# Mutations in an antibody Fv against a bacterial STAS-like domain-containing protein

## The starting design

The starting design was an antibody Fv modelled against helices and loops of a bacterial STAS-like domain-containing protein.

Target sequence: MITVHLVLPKDSSGIAGYQFGKGIYTEQVEPKYLNKSEELTIVFPDFIERVASSFVQGFFSILIEEIGYEEVKKRVNVKMKNNQLVTLFWDRLY

Starting design: VH: QVQLVQSGAEVKKPGASVKVSCKAFGYTSTSDQDHWVRQAPGQGLEWVGWIIPYFGRTNYAQKFQGRVTMTRDTSISTAYMELSRLRSDDTAVYYCARKQFGDDFIDIWGQGTMVTVSS VL: DIQMTQSPSSVSASVGDRVTIACRASESVWIELNWYQQRPGKAPQLLIYAVSNLHSGVPSRFSGSGSGTDFTLTINSLQPEDFATYYCQQNDHSPVTFGGGTKLEIK

Modelled complex:
């Protein structure tokens, strides 16, 4: 299991942007998640309270291309401020 | 560039069903959301629902729940909206529209399909 | 459901005028607020997304502002092609909802 704690700008409780999301993945997750058969846990800072579809889709764009949507759903866990936000996060992708 | 082309106008009796098609031309993605929006004559825009074709996942506005079915045939790049138990206040132009993967907005619209429900 | 209230419902203006259209959400929609233009007999077209970002090909005389619950579309120096109906739309909450529209008419 690989766990990555995301470092995000503290000046907003919301994040958006396809290229921003893709950049966070390539800079902070990809170097640590080399063996894609492992489970991956992504931990968001507690100050994040909103996530746009563009961010989520950009963040997972590379991984979806490599392993597909079904494997992302099986292998990736997301931890956020509360479970309602985690549910919303996955609704932004699926 | 994607273009959305809808089926032709329909005239229906109350109680019938209508199935409107929306064919995509150009680049096609099963990860895009297909939205349906209607507009009664002289009225504003009303969201009906959306479908994500890859998962077959749908979300319908409450007033249409139980009467609307949205589907996608990926083999022919065509989305469908079927509305049942038609009544006169379902008379409207029905638009298909697409939110592309990675976007937070709907930006591609079909030309609209007039559905008239009259006795 | 989030109710989107537009004002005014119609406005008459002349070419060259500045027009401001308001949109109020019943609850915060954060930045998930878009503006559409609809010419008579045509499908809507995206003008502005995420409050203030001009969609590709949209003239710079259009601008958007606001946050949370209160949003504004501004058209500077109206042109003949700007006489249309304008809709705000939120995408923060399900279901997606539109404002009632603002019809911009030539004076």
């Amino acid at each position: 299991m690989i766990t990555v704690h995301l470092v995000l700008p503290k000046d907003s409780s919301g994040i958006a942007g396809y290229q921003f999301g893709k950049g966070i993945y390539t800079e902070q997750v990809e170097p640590k998640y080399l063996n894609k058969s492992e489970e991956l846990t992504i931990v968001f800072p507690d100050f994040i309270e909103r996530v746009a579809s563009s961010f989520v889709q950009g963040f997972f764009s590379i991984l979806i291309e490599e392993i597909g949507y079904e494997e992302v759903k099986k292998r990736v866990n997301v931890k956020m401020k509360n479970n309602q936000l985690v549910t919303l996060f996955w609704d932004r992708l699926y | 560039q994607v273009q959305l082309v809808q089926s032709g106008a329909e005239v229906k009796k109350p109680g019938a069903s209508v199935k409107v098609s929306c064919k995509a031309f150009g680049y096609t993605s099963t990860s895009d959301q297909d939205h349906w929006v209607r507009q009664a004559p002289g009225q504003g825009l009303e969201w009906v629902g959306w479908i994500i074709p890859y998962f077959g996942r749908t979300n319908y506005a409450q007033k249409f729940q139980g009467r609307v079915t949205m589907t996608r045939d990926t083999s022919i790049s065509t989305a469908y909206m079927e509305l049942s138990r038609l009544r006169s206040d379902d008379t409207a132009v029905y638009y298909c529209a697409r939110k592309q993967f990675g976007d937070d907005f709907i930006d591609i619209w079909g030309q609209g399909t007039m559905v008239t429900v009259s006795s | 459901d989030i109710q989107m209230t537009q004002s005014p419902s119609s406005v008459s203006a002349s070419v060259g005028d500045r027009v401001t259209i308001a949109c109020r959400a019943s609850e915060s929609v954060w930045i998930e607020l878009n503006w559409y233009q609809q010419r008579p007999g045509k499908a809507p077209q995206l003008l502005i997304y995420a409050v203030s970002n001009l969609h590709s090909g949209v003239p710079s005389r259009f601008s958007g502002s606001g946050s949370g619950t209160d949003f504004t579309l501004t058209i500077n120096s109206l042109q003949p092609e700007d006489f249309a109906t304008y809709y705000c739309q939120q995408n923060d909450h399900s279901p997606v909802t539109f404002g009632g529209g603002t019809k911009l008419e030539i004076k």

All structures and binding outcomes described here were computed, and none was measured. Numbering is sequential along each chain; H: and L: mark the antibody's heavy and light chains, and unprefixed residues belong to the target.

CDR-H1 and CDR-H2 gathered around Tyr69 and Tyr94, with H:Arg57 also pairing with Asp91. CDR-H3 lay against the helical residues Tyr18, Ser53, Ser54 and Gln57. On the light chain, L:Trp30 rested on target loops and L:Asp92 paired with Arg50. Each trial modified the incumbent, the best design up to that point.

## Trial 1: L:W30Q

L:W30Q, in CDR-L1, was expected to reduce affinity sharply. The tryptophan had covered Gly14, Ile15, Arg50 and Ala52, whereas the glutamine variant could not be placed reliably. A small polar amide probably could not replace the broad indole surface.

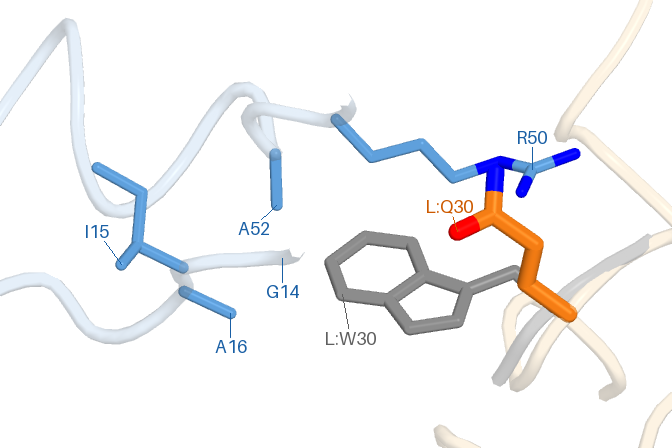
L:W30Q overlaid on the earlier pose near Gly14, Ile15, Arg50 and Ala52, with the old side chain gray, the new one orange and target residues blue. Here and below, any dashes link polar atoms that lie close in one sampled model; a bond that most other predictions lack is treated as absent in the text.

## Trial 2: H:K99A and L:D92E

Together, H:K99A and L:D92E greatly underperformed in silico. H:Lys99 of CDR-H3 had only grazed Ser53 and Gln57, while L:Asp92 of CDR-L3 had formed a salt bridge with Arg50. No dependable binding mode emerged. The longer acid may have fitted poorly, or the lysine may have supported its loop.

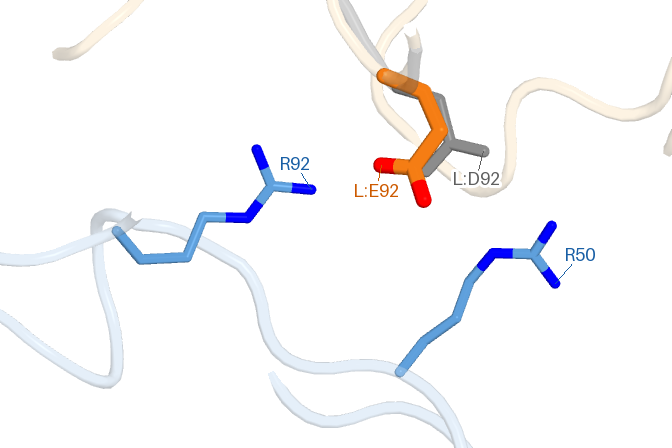
L:D92E superimposed on the earlier pose, with Arg50 and Arg92.

## Trial 3: L:W30F

With L:W30F, predicted affinity fell steeply. The tryptophan's packing on the target loops gave way to an uncertain pose. Aromatic character alone was apparently insufficient, perhaps because a single ring spans less surface than an indole.

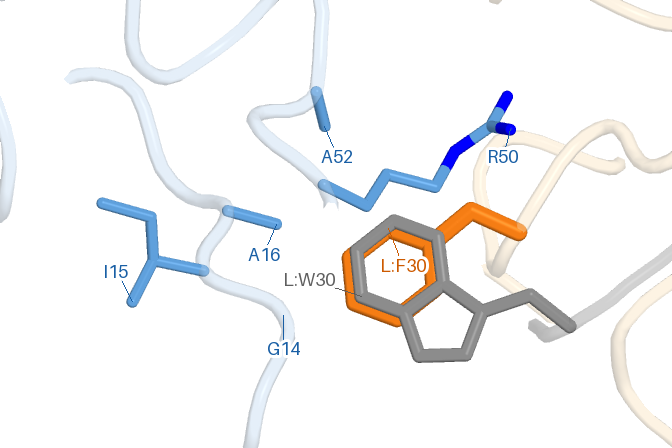
L:W30F beside Gly14, Ile15, Ala16, Arg50 and Ala52.

## Trial 4: H:Y54A

The CDR-H2 mutation H:Y54A left expected affinity about the same and was not retained. The tyrosine had leaned on Tyr69, while alanine made no persistent target contact. The ring seemed dispensable, possibly because H:Ser31 and H:Phe55 also covered Tyr69.

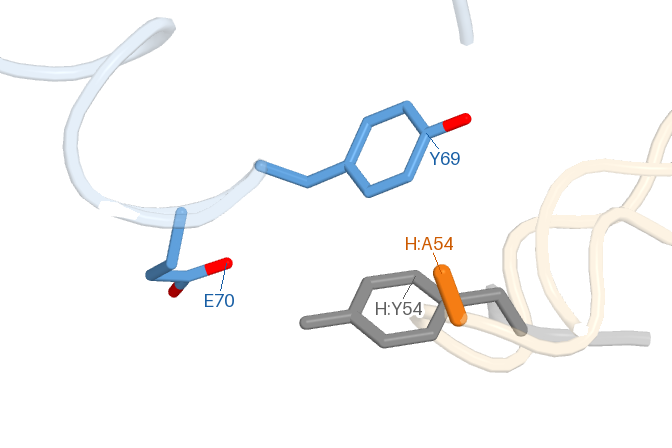
H:Y54A with Tyr69 and Glu70.

## Trial 5: H:R57E and H:F101Y

The pair H:R57E and H:F101Y underperformed in silico. In CDR-H2, glutamate gave up the arginine's salt bridge to Asp91, its packing against Tyr94 and its hydrogen bond to that residue's backbone. In CDR-H3, H:Tyr101 kept the phenylalanine's packing against Tyr18 and Gln57 and added a hydrogen bond to the Gln57 backbone.

Elsewhere, H:Gln33 gained a hydrogen bond to the Tyr94 backbone, and H:Tyr54 lost Tyr69. An acid near Asp91 was a plausible liability, although neither mutation was tested alone.

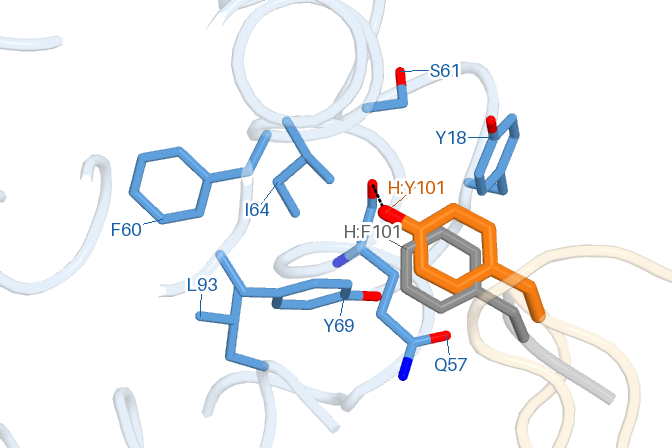
H:F101Y among target residues including Tyr18, Gln57, Phe60 and Ile64.

## Trial 6: H:G102S

A large loss of affinity was predicted for H:G102S. The backbone of this CDR-H3 glycine had hydrogen-bonded to Gln57, and the serine variant found no convincing orientation. The site may lack room for a side chain, or require backbone angles that favor glycine.

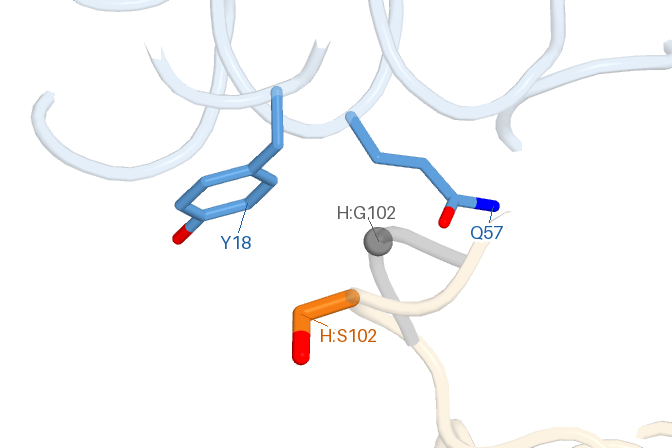
H:G102S laid onto the earlier pose beside Tyr18 and Gln57.

## Trial 7: H:F101Y and L:E32W

Combining H:F101Y with L:E32W was expected to reduce affinity. H:Phe101 had rested against Tyr18 and Gln57, and L:Glu32 of CDR-L1 had brushed Ala52. The new complex was too uncertain to interpret. Both trials containing H:F101Y had underperformed, which cast suspicion on the hydroxyl, but the bulky tryptophan could equally have been responsible here.

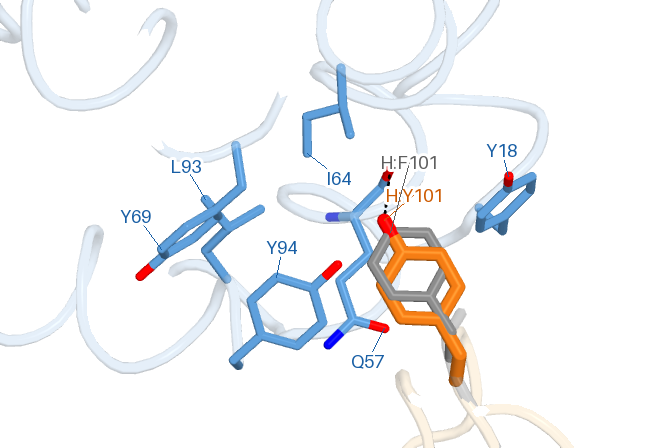
H:F101Y with Tyr18, Gln57, Ile64, Tyr69, Leu93 and Tyr94.

## Trial 8: H:S31K and H:I52L

The variant carrying H:S31K and H:I52L outperformed the starting design in silico and became the incumbent. In CDR-H1, lysine exchanged the serine's hydrogen bond to Tyr69 for a salt bridge with Glu65, while still packing against Tyr69. In CDR-H2, leucine met Tyr94 as isoleucine had. H:Gln33 also gained a hydrogen bond to the Tyr94 backbone.

Lysine plausibly suited this helical patch because its hydrocarbon stem can lie along a ring while its amine reaches an acid, though the leucine may also have contributed.

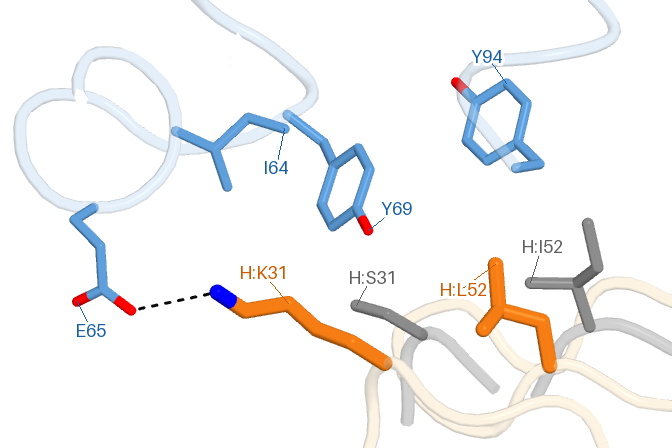
H:S31K and H:I52L with Ile64, Glu65, Tyr69 and Tyr94.

## Trial 9: H:F55K and H:G102L

Introducing H:F55K and H:G102L was expected to reduce affinity severely. H:Phe55 had packed against Tyr69, Glu70 and Tyr94, and the H:Gly102 backbone had bonded to Gln57; the variant had no well-defined placement. Given the serine result, losing the glycine may have sufficed, leaving the effect of H:F55K unresolved.

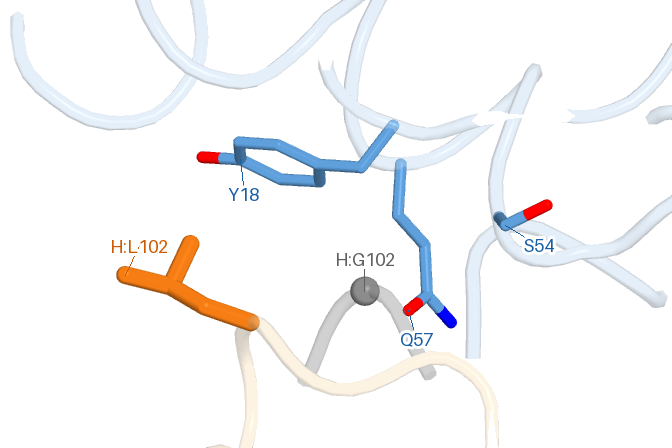
H:G102L overlaid on the earlier pose with Tyr18, Ser54 and Gln57.

## Trial 10: L:H93L

L:H93L, in CDR-L3, was expected to enhance affinity and was carried forward. Histidine had made no lasting target contact, whereas leucine lightly touched the helical residues Leu88 and Arg92. A nonpolar side chain may have better matched Leu88 and the arginine's stem, though such faint contacts offered only a partial explanation.

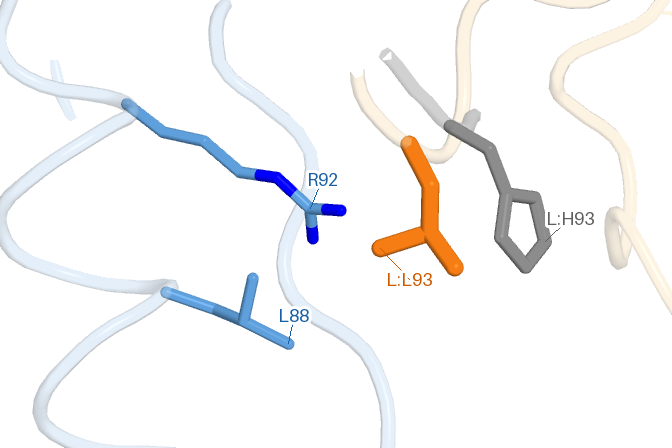
L:H93L beside Leu88 and Arg92.

## Trial 11: H:Y54I

In silico, H:Y54I roughly matched the incumbent, which was kept. Isoleucine took over the tyrosine's packing against Tyr69. Taken with the alanine variant, this suggested that the contact contributed little.

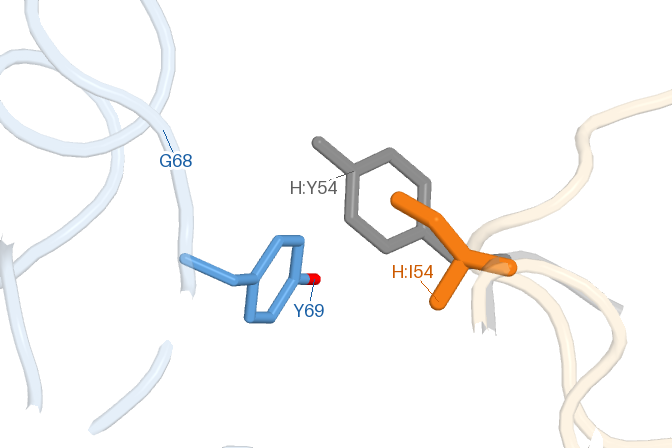
H:Y54I next to Gly68 and Tyr69.

## Trial 12: H:G102L and L:E32I

Pairing H:G102L with L:E32I gave a variant that underperformed by a wide margin in silico. The glycine's backbone bond to Gln57 and the glutamate's glancing contacts with Ala52 and Ser53 gave way to an unreliable model. Every replacement of H:Gly102 had fared similarly, making it the likelier cause.

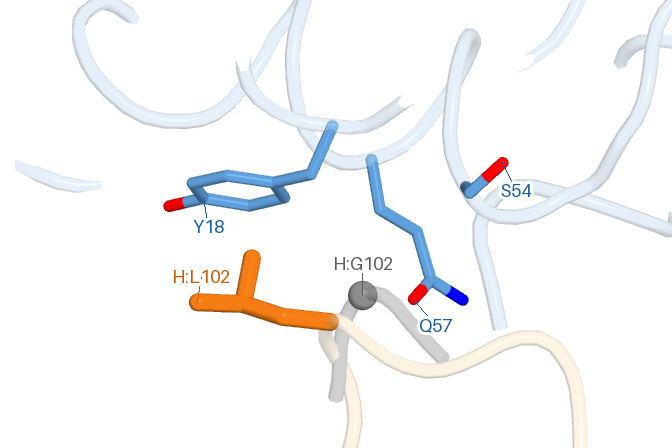
H:G102L placed on the earlier pose near Tyr18, Ser54 and Gln57.

## Trial 13: L:E32L

L:E32L outperformed the incumbent in silico and was adopted. Where glutamate had skimmed Ala52 and Ser53, leucine packed against Ala52. New packing also appeared between H:Phe101 and Ile64, and between L:Asp92 and Arg50. The alanine methyl group probably favored a hydrocarbon neighbor over a carboxylate, which is costly to strip of water. The earlier tryptophan and isoleucine had accompanied other mutations and did not test this idea cleanly.

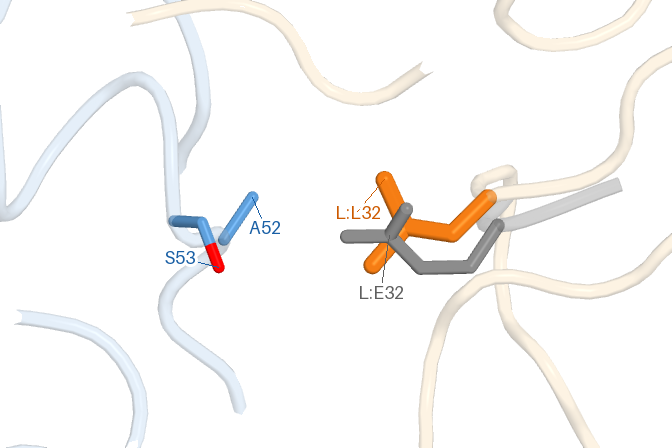
L:E32L with Ala52 and Ser53.

## Trial 14: H:D34N

Enhanced affinity was predicted for the CDR-H1 mutation H:D34N, so it joined the incumbent. Neither aspartate nor asparagine consistently touched the target, and H:Phe101 lost its packing against Ile64. The contacts therefore did not explain the gain; removing the charge may have acted within the antibody.

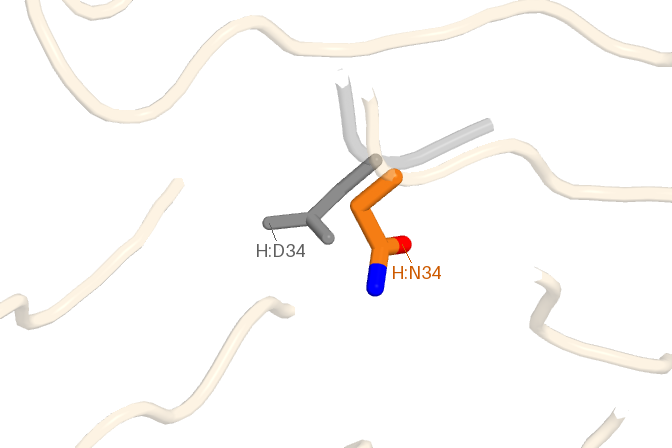
H:D34N, with no target residue near enough to be drawn.

## Trial 15: H:D104T

H:D104T, in CDR-H3, was expected to reduce affinity greatly. The aspartate had packed against Ser54 and hydrogen-bonded to its side chain and backbone, while threonine scarcely reached Ser53 and Ser54. Carboxylates suit the exposed backbone amides at the start of a helix, a role that neutral, branched threonine presumably could not fill.

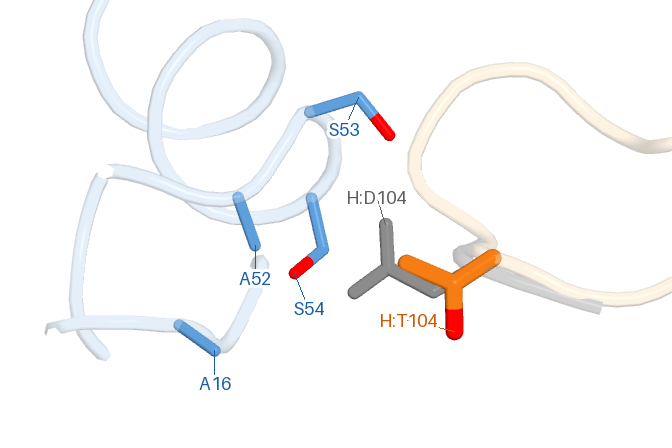
H:D104T with Ala16, Ala52, Ser53 and Ser54.

## Trial 16: L:W30Y

The L:W30Y variant underperformed in silico. Tryptophan had covered Gly14, Ile15, Ala16 and Arg50; tyrosine kept Arg50 but shifted onto Ser13 and Glu49, hydrogen-bonding to the latter. That bond apparently did not compensate for the lost loop packing, consistent with a preference for the larger indole.

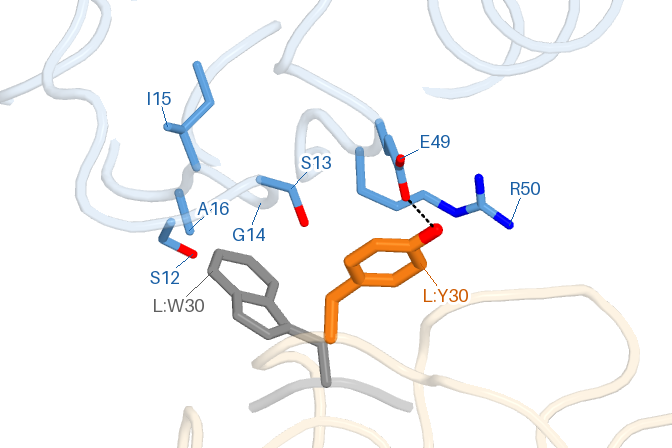
L:W30Y beside Ser12 through Ala16, Glu49 and Arg50.

## The final design: H:S31K, H:D34N, H:I52L, L:E32L and L:H93L

The best design was the incumbent from trial 14. It far outperformed the start in silico, and its interface was confidently predicted.

Final design: VH: QVQLVQSGAEVKKPGASVKVSCKAFGYTSTKDQNHWVRQAPGQGLEWVGWILPYFGRTNYAQKFQGRVTMTRDTSISTAYMELSRLRSDDTAVYYCARKQFGDDFIDIWGQGTMVTVSS VL: DIQMTQSPSSVSASVGDRVTIACRASESVWILLNWYQQRPGKAPQLLIYAVSNLHSGVPSRFSGSGSGTDFTLTINSLQPEDFATYYCQQNDLSPVTFGGGTKLEIK

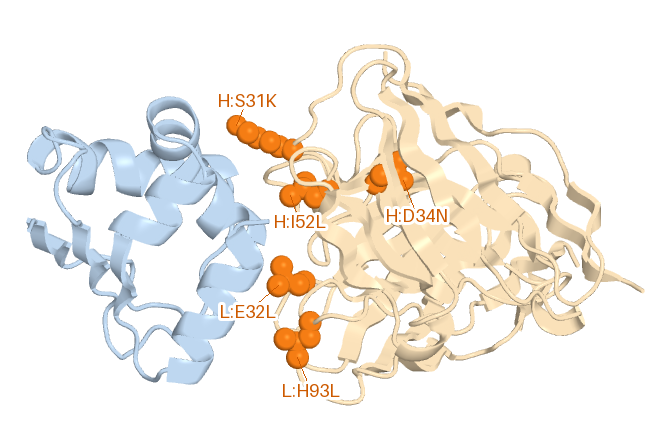
The final complex, with the target pale blue, the binder pale orange and side chains differing from the start as orange spheres.

## What the target wants from a binder

The predictions most clearly favored tryptophan at L:30 across Gly14 to Ala16 and Arg50, glycine at H:102 beside Gln57, and aspartate at H:104 against Ser54. With less direct evidence, they supported keeping H:Phe101 against Tyr18 and Gln57, H:Phe55 and H:Arg57 around Tyr94, and L:Asp92, which ultimately formed salt bridges with Arg50 and Arg92.

Around these positions, the models favored leucine at L:32 and L:93, facing Ala52 and Leu88, and neutral asparagine at H:34. They also favored H:Lys31, reaching Glu65, in combination with H:Leu52 against Tyr94. Position H:54 tolerated both alanine and isoleucine.

The predictions argued against shrinking L:Trp30, adding a side chain at H:102 or removing the H:104 carboxylate and, more tentatively, against an acid at H:57 or a tyrosine at H:101.